Scientist: The target is a DsrE family protein from Salinimonas, and the binder is a 94-residue minibinder.
Target sequence: MARILVRFTQSPYQGSKAIDGVDFAMAATNYGHQVSALFEGNAVWMWQDDQHPPEGVKNLRKKLNALALFEVEPCYISRSAMSRLQVDIQSDQCVVIDSPGIVALLKQADHVVTF
Starting binder sequence: SEAEKIVRLFEKAAAEGNPKKVIIYAEYILEAADEDDEDIRSLLSRFLKILSRFVDKKTVSSSDRSALSSLIIKLPIVLVTKNPGKITIDLSSD

The two are predicted to dock like this:
Amino acid sequence: MARILVRFTQSPYQGSKAIDGVDFAMAATNYGHQVSALFEGNAVWMWQDDQHPPEGVKNLRKKLNALALFEVEPCYISRSAMSRLQVDIQSDQCVVIDSPGIVALLKQADHVVTF
Amino acid sequence: SEAEKIVRLFEKAAAEGNPKKVIIYAEYILEAADEDDEDIRSLLSRFLKILSRFVDKKTVSSSDRSALSSLIIKLPIVLVTKNPGKITIDLSSD
Repeated sequence: MARILVRFTQSPYQGSKAIDGVDFAMAATNYGHQVSALFEGNAVWMWQDDQHPPEGVKNLRKKLNALALFEVEPCYISRSAMSRLQVDIQSDQCVVIDSPGIVALLKQADHVVTF
Repeated sequence: SEAEKIVRLFEKAAAEGNPKKVIIYAEYILEAADEDDEDIRSLLSRFLKILSRFVDKKTVSSSDRSALSSLIIKLPIVLVTKNPGKITIDLSSD
């Protein structure tokens, strides 16, 4: 059992990284790890409610709802990234975090996997 | 060593753009790492970097992409489950 921080950095629907990251986080809880998530950079867009996925691609915002069911928690979202991109994500599932908080998360984690 | 030969075959398959071979070598790598082959395990970060860049190639079919994504999920799980020290894996684009 380990504390795993999964970092998301890529825009949704730009390749498979965001989807693979969500799948990894859920799989890691099934192996008995404690998993939290951090959304920074362009990954904050993953939480936007009005997504229009490319044809044949799953709606990533709906996939994020599964994180709580698989006990991937907390889900942290970067304040500085939201400010820089002028995005105001309002979700009870997200905990807004500043840069010193992100440094603390990185130090506390047993493992860090970035997508 | 035998581990380095497999890595070179994997790297060659990826450079050739051959998803069937990439999948075969990655599955072997997963089994070897899961069975505590330390030589393979020490090279996993290199495998993952190449694999994560390969899966997003536009020439990869949907069925091959599904197999590759499964491996991209399973390989880091082996690393974080079996390694006693802190692991940092960066699969972002660069």
Everything we discuss here, structures and outcomes alike, is computed by a structure prediction model, and no experiment has tested any of it.

Scientist: Asp94 sits in the binder's C-terminal loop and makes no steady contact with the target. Does asparagine in place of Asp94 compromise predicted binding relative to the working design?

Colleague: No, it is predicted to match it, so the working design stays as it is. Asn94 makes no steady contact either. The mutation removes a negative charge, but at a spot where the model shows little for that charge to act on.

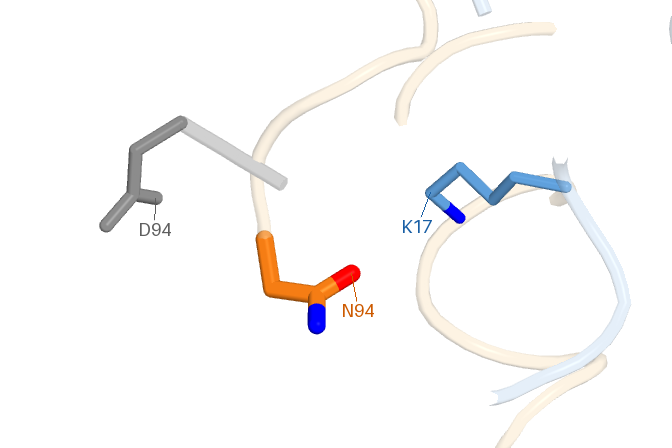
Asparagine in place of Asp94, with the old side chain in gray, the new one in orange and the target's Lys17 in blue. Each close-up shows one of several predicted models, with close polar atoms joined by dashes; some don't hold up in repeat predictions, and the text doesn't count them.

Scientist: Ile73, in helix 4 of the binder, packs against the target's Asp23 and Phe24. Is the variant with threonine in place of Ile73 worth synthesizing if my goal is tighter predicted binding?

Colleague: No, it is predicted to bind far worse, and Ile73 stays. The model can't place this variant on the target with any confidence, so there are no new contacts to read. Threonine is smaller and more polar than isoleucine, which likely makes it a poorer partner for Phe24.

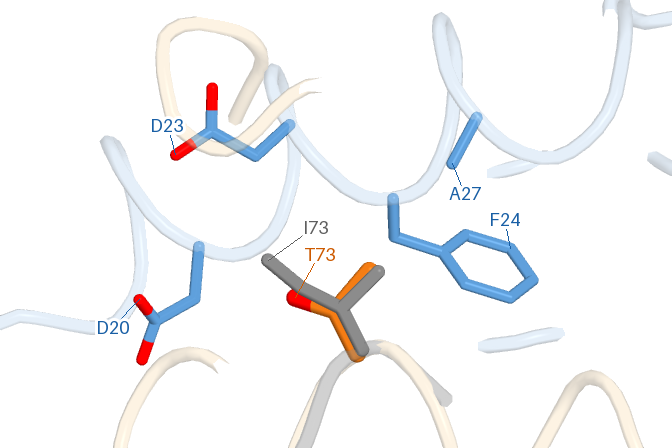
Threonine in place of Ile73, near the target's Asp20, Asp23, Phe24 and Ala27.

Scientist: The next variant has two mutations: phenylalanine in place of Ile77 and proline in place of Lys86. Ile77, in helix 4, packs on the target's Phe24, Ala27 and Tyr31. Lys86, in a loop, uses its side chain to hydrogen-bond to the backbone of the target's Leu106 and Ala109. Do the changes weaken or strengthen predicted binding?

Colleague: They weaken it, by a large margin, and neither is kept. Again the model has no trustworthy placement. Proline can't replace the lysine side chain's hydrogen bonds, and phenylalanine may be too bulky for its site, but the pair doesn't show which mutation does the harm.

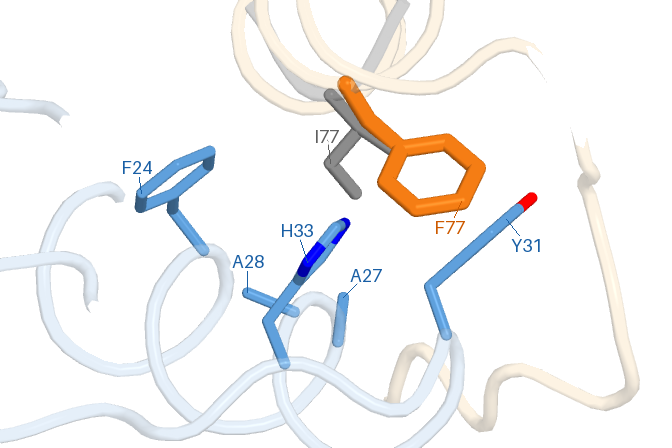
Phenylalanine in place of Ile77, near the target's Phe24, Ala27, Ala28, Tyr31 and His33.

Scientist: What about tyrosine in place of Ile77 together with tyrosine in place of Thr81? Ile77 has the contacts I just described, and Thr81, one turn further along helix 4, hydrogen-bonds to the target's His33. Does this pair compromise predicted binding relative to the working design?

Colleague: Yes, severely, so both original residues stay. Tyr77 keeps only the contact with Tyr31, and Tyr81 finds no steady partner. Further off, the binder's Ser52 loses its backbone hydrogen bond to Lys17, and Asp56 loses part of its hold on Gly15 and Ser16. Two large rings probably crowd a surface that suits smaller side chains.

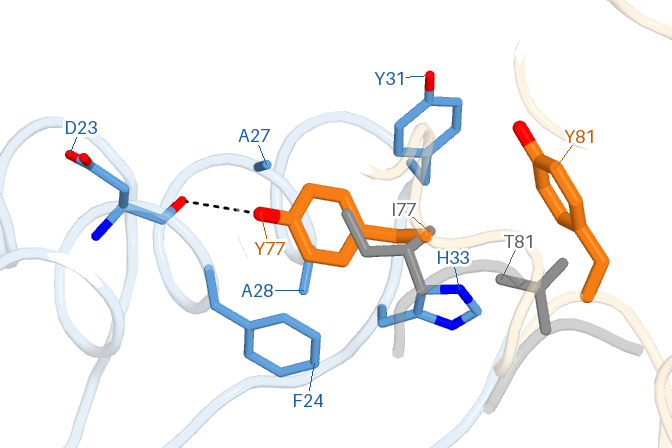
Tyrosine in place of Ile77 and of Thr81, near the target's Asp23, Phe24, Ala27, Ala28, Tyr31 and His33.

Scientist: Now two charged residues: lysine in place of Ile72 and arginine in place of Ile73. Ile72 packs on the target's Asp20, and Ile73 on Asp23 and Phe24. Is this variant worth synthesizing if my goal is tighter predicted binding?

Colleague: No, it is predicted to bind far worse, and both isoleucines remain. Lys72 does form a salt bridge with Asp20 and a hydrogen bond to Ser16. Arg73, though, lies against Asp23 and Ala27 and no longer packs on Phe24. The new salt bridge probably doesn't repay the lost greasy contact.

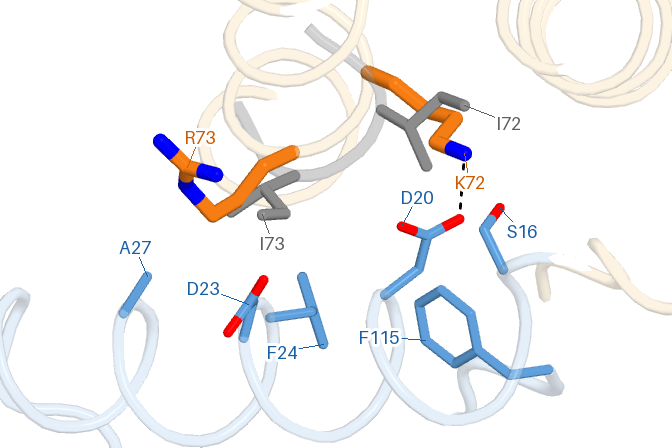
Arginine in place of Ile73 and lysine in place of Ile72, near the target's Ser16, Asp20, Asp23, Phe24, Ala27 and Phe115.

Scientist: Ser93, in the C-terminal loop, makes only slight contact with the target's Lys17. Does histidine in place of Ser93 weaken or strengthen predicted binding?

Colleague: Neither; the prediction holds steady, and Ser93 stays. His93 touches Lys17 just as lightly. The likely reading is that a side chain at the margin of the interface has little influence.

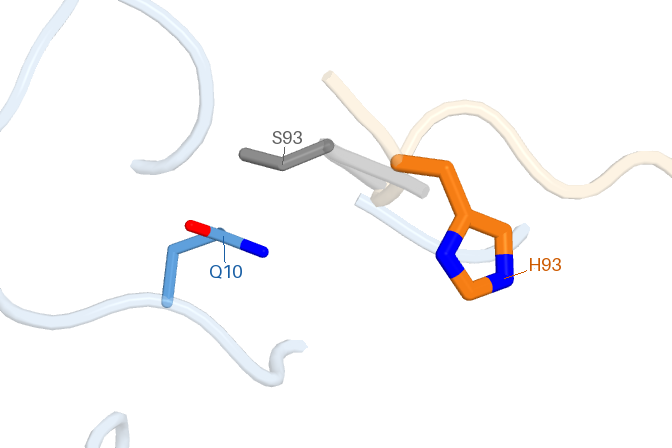
Histidine in place of Ser93, near the target's Gln10.

Scientist: Next come lysine in place of Asp56 and alanine in place of Val80. Asp56, in helix 3, packs on the target's Gly15, hydrogen-bonds to Ser16 and forms a salt bridge with Lys17. Val80, in helix 4, packs on Ile4 and His111. Does the pair compromise predicted binding relative to the working design?

Colleague: Yes, by a wide margin, so neither is adopted. Lys56 has no steady contact, and Ala80 only grazes Met1, Tyr31 and His33. A positive charge in place of Asp56 would be expected to repel Lys17, while alanine offers less surface than valine. Their separate shares can't be told apart.

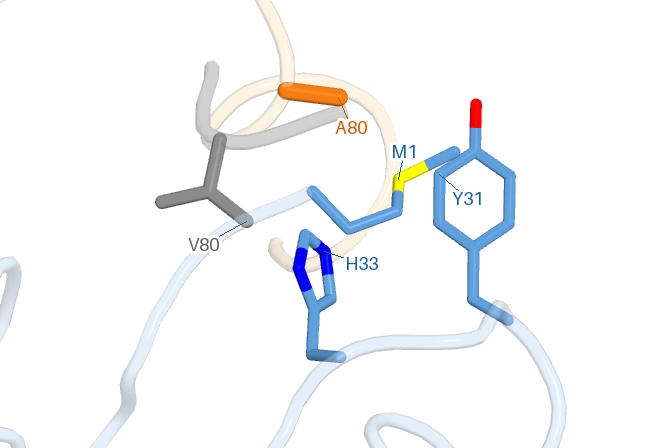
Alanine in place of Val80, near the target's Met1, Tyr31 and His33.

Scientist: Consider serine in place of Asn83 with glutamine in place of Ser93. Both sites are in loops; Asn83 lightly touches the target's His111, and Ser93 lightly touches Lys17. Is this variant worth synthesizing if my goal is tighter predicted binding?

Colleague: Yes, likely worth it: it is predicted to bind better, and both mutations join the working design. The contacts don't explain why. Ser83 has no steady contact and Gln93 still only brushes Lys17, so the gain can't be assigned to either one.

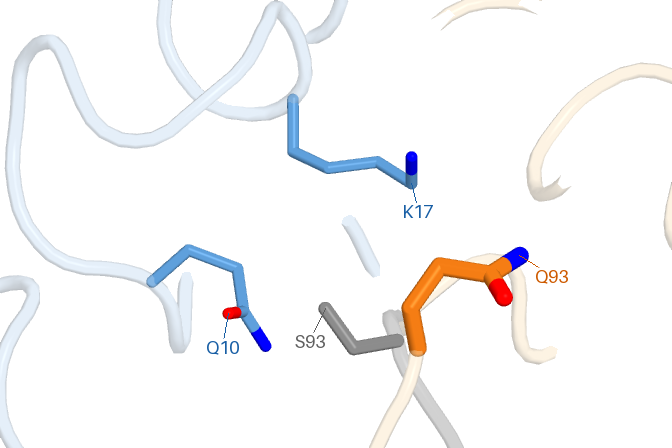
Glutamine in place of Ser93, near the target's Gln10 and Lys17.

Scientist: On that updated design, take valine in place of Ile73 and serine in place of Gly85. Ile73 packs on the target's Asp23 and Phe24; Gly85, in a loop, lightly touches His111. Do these mutations weaken or strengthen predicted binding?

Colleague: Neither; the variant comes out level, and the working design is unchanged. Val73 still packs on Asp23 and Phe24, and Ser85 touches His111 as faintly as glycine does. Valine is slightly smaller than isoleucine but just as greasy, which probably explains why it serves here.

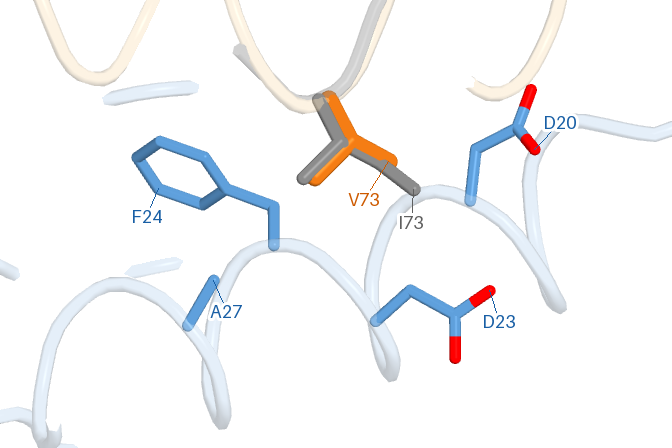
Valine in place of Ile73, near the target's Asp20, Asp23, Phe24 and Ala27.

Scientist: How about lysine in place of Leu91 and glutamate in place of Ser92? Leu91 pairs backbone to backbone with the target's Thr114 and packs on Phe115. Ser92 has light contact with Thr9, Gln10, Thr114 and Phe115. Does this pair compromise predicted binding relative to the working design?

Colleague: Yes, heavily, and both original residues stay. The model offers no dependable placement for the variant. Charged side chains are probably a poor match for Phe115, though the result belongs to the pair and not to either mutation.

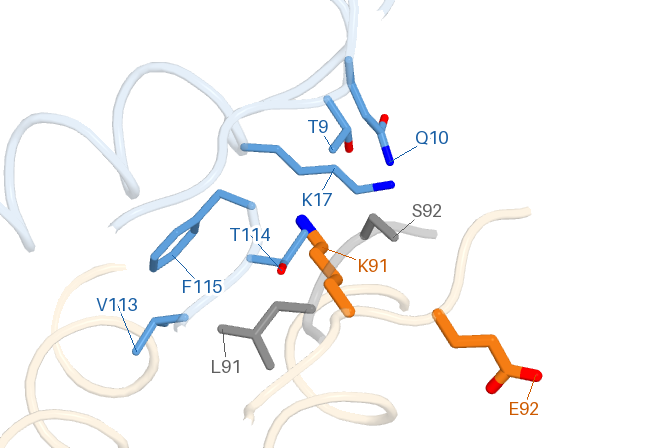
Lysine in place of Leu91 and glutamate in place of Ser92, near the target's Thr9, Gln10, Lys17, Val113, Thr114 and Phe115.

Scientist: Ser69, in helix 4, hydrogen-bonds to the target's Asp20. Lys86 hydrogen-bonds to the backbone of Leu106 and Ala109 and packs on Asp110. Is a variant with arginine in place of Ser69 and leucine in place of Lys86 worth synthesizing if my goal is tighter predicted binding?

Colleague: No, the prediction is that it binds far more weakly, so neither mutation is taken up. Arg69 packs on Ser16 instead of bonding to Asp20. Leu86 just skims Ala109, Asp110 and His111, and its greasy side chain can't form the lysine's hydrogen bonds. That loss is a plausible cause, but the two effects aren't separated.

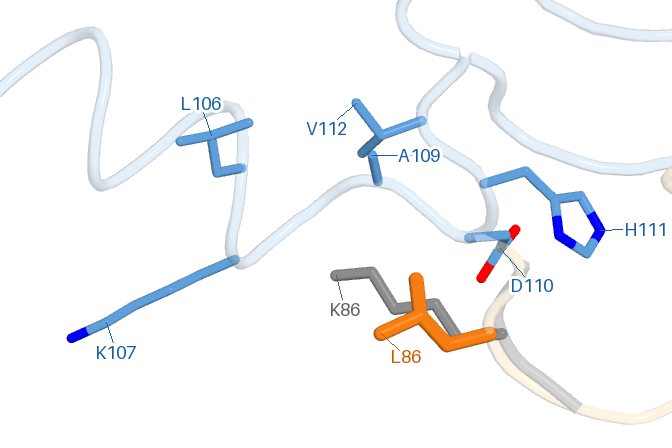
Leucine in place of Lys86, near the target's Leu106, Lys107, Ala109, Asp110, His111 and Val112.

Scientist: Let me pair alanine in place of Ile40 with asparagine in place of Asp94. Ile40, in helix 3, has no steady contact with the target, and neither does Asp94. Do they weaken or strengthen predicted binding?

Colleague: They strengthen it, and both enter the working design. Asn94 now hydrogen-bonds to Lys17, and Ile77 also reaches Ala28, although the salt bridge between Asp56 and Lys17 drops out. Asparagine alone made no difference in the starting design, but the background has changed since then, so credit stays with the pair.

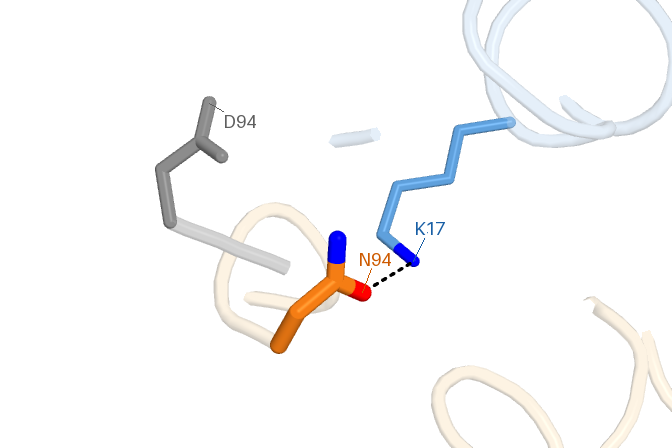
Asparagine in place of Asp94, near the target's Lys17.

Scientist: Pro76, in helix 4, packs on the target's Phe24. Does leucine in place of Pro76 compromise predicted binding relative to the working design?

Colleague: No, it's a predicted improvement, and Leu76 is carried forward. It packs on Phe24, Val113 and Phe115, and the salt bridge between Asp56 and Lys17 returns. This mutation stands alone, so the gain is its own. Leucine's longer greasy side chain probably suits these three nonpolar neighbors.

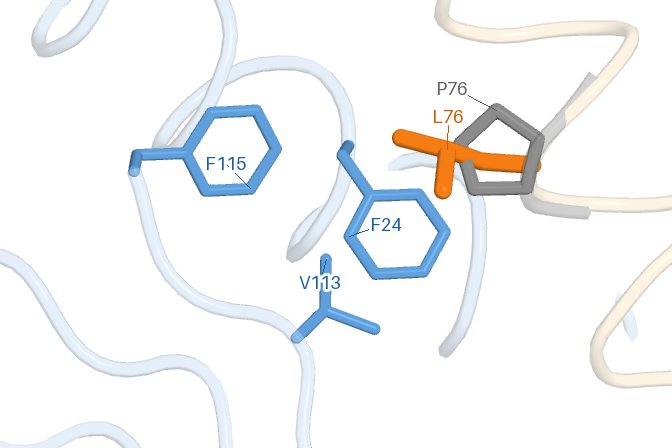
Leucine in place of Pro76, near the target's Phe24, Val113 and Phe115.

Scientist: Ile87, in the binder's strand, packs on the target's His111, makes a backbone hydrogen bond to it, and pairs backbone to backbone with Val112. Is the variant with valine in place of Ile87 worth synthesizing if my goal is tighter predicted binding?

Colleague: Probably not; predicted binding looks unchanged, so Ile87 stays. Val87 keeps every one of those contacts. The two side chains are close in size and equally nonpolar, which likely accounts for the tie.

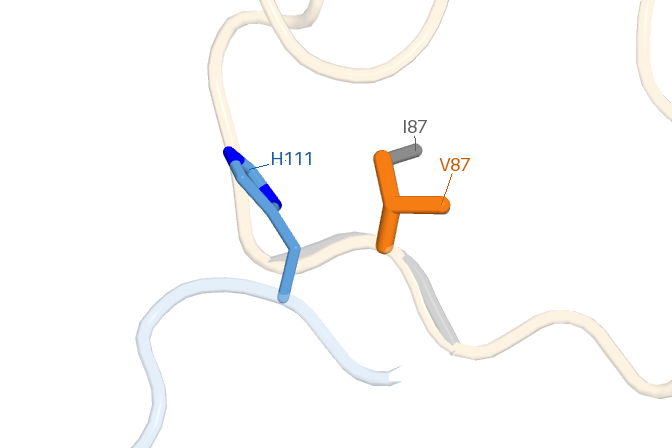
Valine in place of Ile87, near the target's His111.

Scientist: Then arginine in place of Val80 with asparagine in place of Ile87. Val80 now packs on the target's Ile4, Phe24 and His111, and Ile87 has the contacts we just covered. Does the pair weaken or strengthen predicted binding?

Colleague: It weakens it drastically, and neither mutation is kept. No reliable placement comes out of the model. Putting a charged and a polar side chain where two greasy ones sat is the probable cause, with the blame undivided.

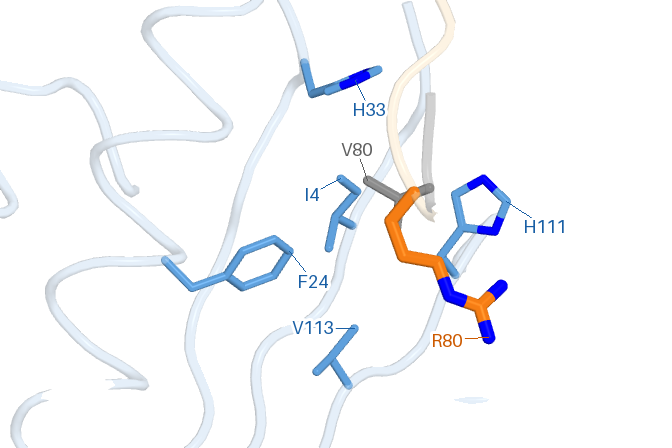
Arginine in place of Val80, near the target's Ile4, Phe24, His33, His111 and Val113.

Scientist: Gly85 lightly touches the target's His111. Does serine in place of Gly85, by itself, compromise predicted binding relative to the working design?

Colleague: No, it matches it, and glycine stays. Ser85 makes the same faint contact. A small residue replaces a smaller one at the interface's edge, so little change is expected.

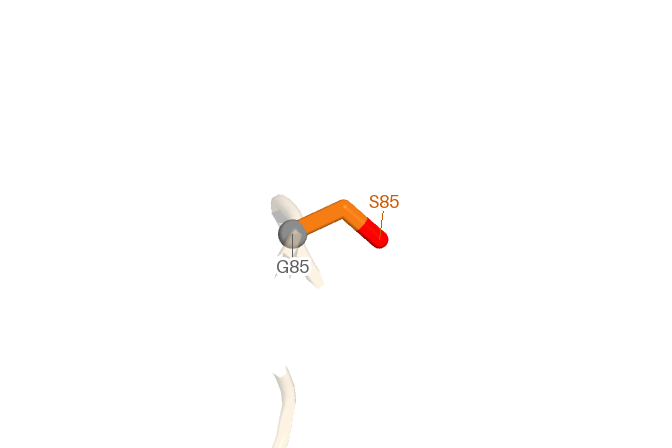
Serine in place of Gly85, with no target residue close enough to be drawn.

Scientist: Ser92 now makes a backbone hydrogen bond to the target's Gln10 and packs on Phe115. Is the variant with tryptophan in place of Ser92 worth synthesizing if my goal is tighter predicted binding?

Colleague: No, it is predicted to bind worse, so Ser92 remains. Trp92 packs on Gln10 and Phe115, yet Leu91 and Asn94 both lose their hydrogen bonds to Lys17, and Ile73 loses its contact with Asp20. The big ring likely disturbs its neighbors more than its own packing repays.

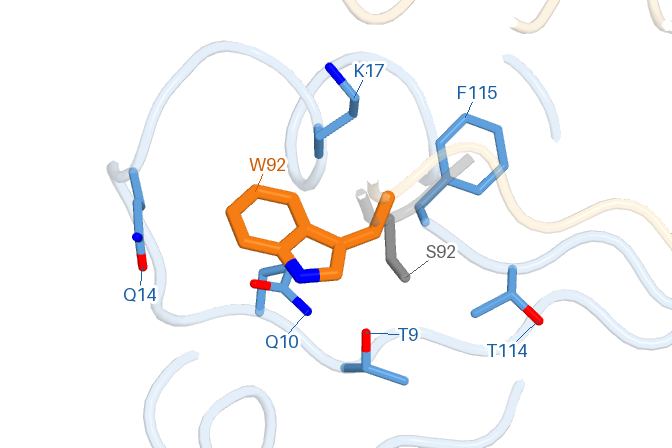
Tryptophan in place of Ser92, near the target's Thr9, Gln10, Gln14, Lys17, Thr114 and Phe115.

Scientist: Ile89, in the strand, pairs backbone to backbone with the target's Val112 and Thr114 and packs on Val113. Does threonine in place of Ile89 weaken or strengthen predicted binding?

Colleague: It weakens it greatly, and Ile89 stays. The binder settles in a different pose, where Thr89 has no steady contact. Threonine is more polar than isoleucine and so probably a weaker partner for Val113, but that alone may not explain so large a shift.

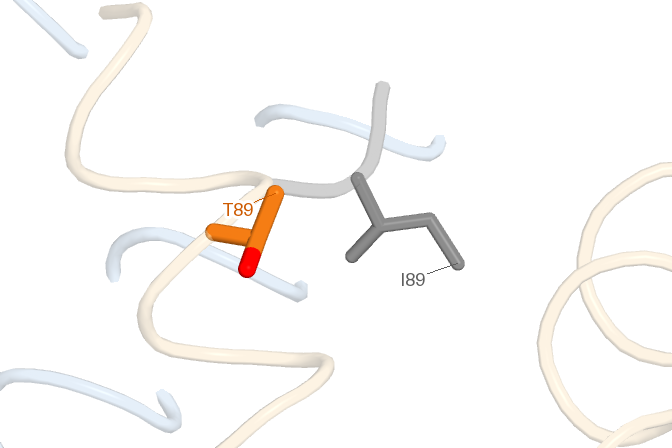
Threonine in place of Ile89, with no target residue close enough to be drawn.

Scientist: Take arginine in place of Asp56 and arginine in place of Leu76. Asp56 packs on the target's Gly15, hydrogen-bonds to Ser16 and forms a salt bridge with Lys17; Leu76 packs on Phe24, Val113 and Phe115. Does this pair compromise predicted binding relative to the working design?

Colleague: Yes, very badly, and neither is accepted. Arg56 places a positive charge close to Lys17, which likely repels it, and Arg76 keeps only Phe24. The damage can't be divided between them.

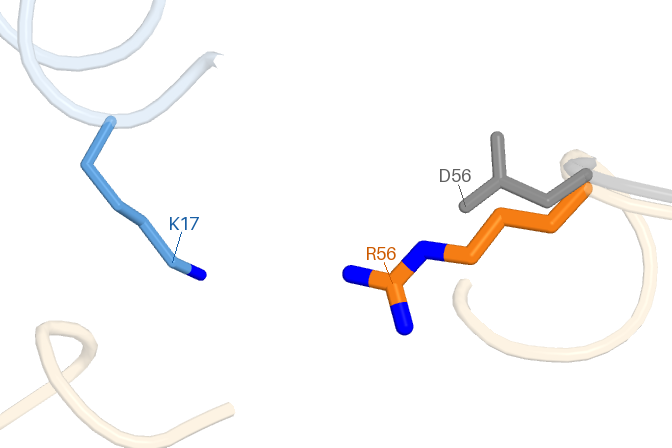
Arginine in place of Asp56, near the target's Lys17.

Scientist: So which design is the overall best?

Colleague: The working design as it now stands, with alanine at 40, leucine at 76, serine at 83, glutamine at 93 and asparagine at 94. It is predicted to bind far better than the starting design.
Final binder sequence: SEAEKIVRLFEKAAAEGNPKKVIIYAEYILEAADEDDEDARSLLSRFLKILSRFVDKKTVSSSDRSALSSLIIKLLIVLVTKSPGKITIDLSQN

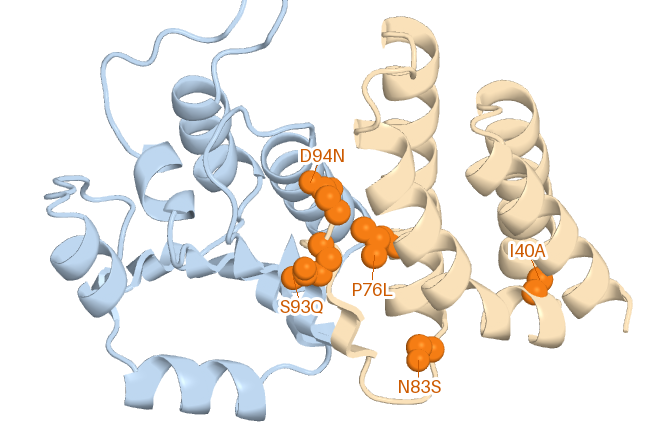
The whole final complex, with the target in pale blue, the binder in pale orange and the side chains that differ from the start as orange spheres.

Scientist: What does this target want from a binder?

Colleague: The predictions favor a greasy helix face against Phe24 and its neighbors. Position 73 wants isoleucine or probably valine, not threonine. Leucine at 76 beats proline. Isoleucine at 77 and valine at 80 look best left alone, though every replacement there came with a second mutation.

Scientist: And the strand and the polar contacts?

Colleague: In the strand, 87 accepts isoleucine or valine, and 89 favors isoleucine over threonine. Next to it, keep Leu91 and a small residue at 92. Aspartate at 56 suits Lys17, and both positive replacements sit in variants that are predicted to fare far worse, again in pairs. With the same caution, keep Ser69 and Lys86 for their hydrogen bonds. Sites with little contact, such as 85 and 93, tolerate change. The main things to avoid are charge in the greasy patch and bulky rings where the fit is already close.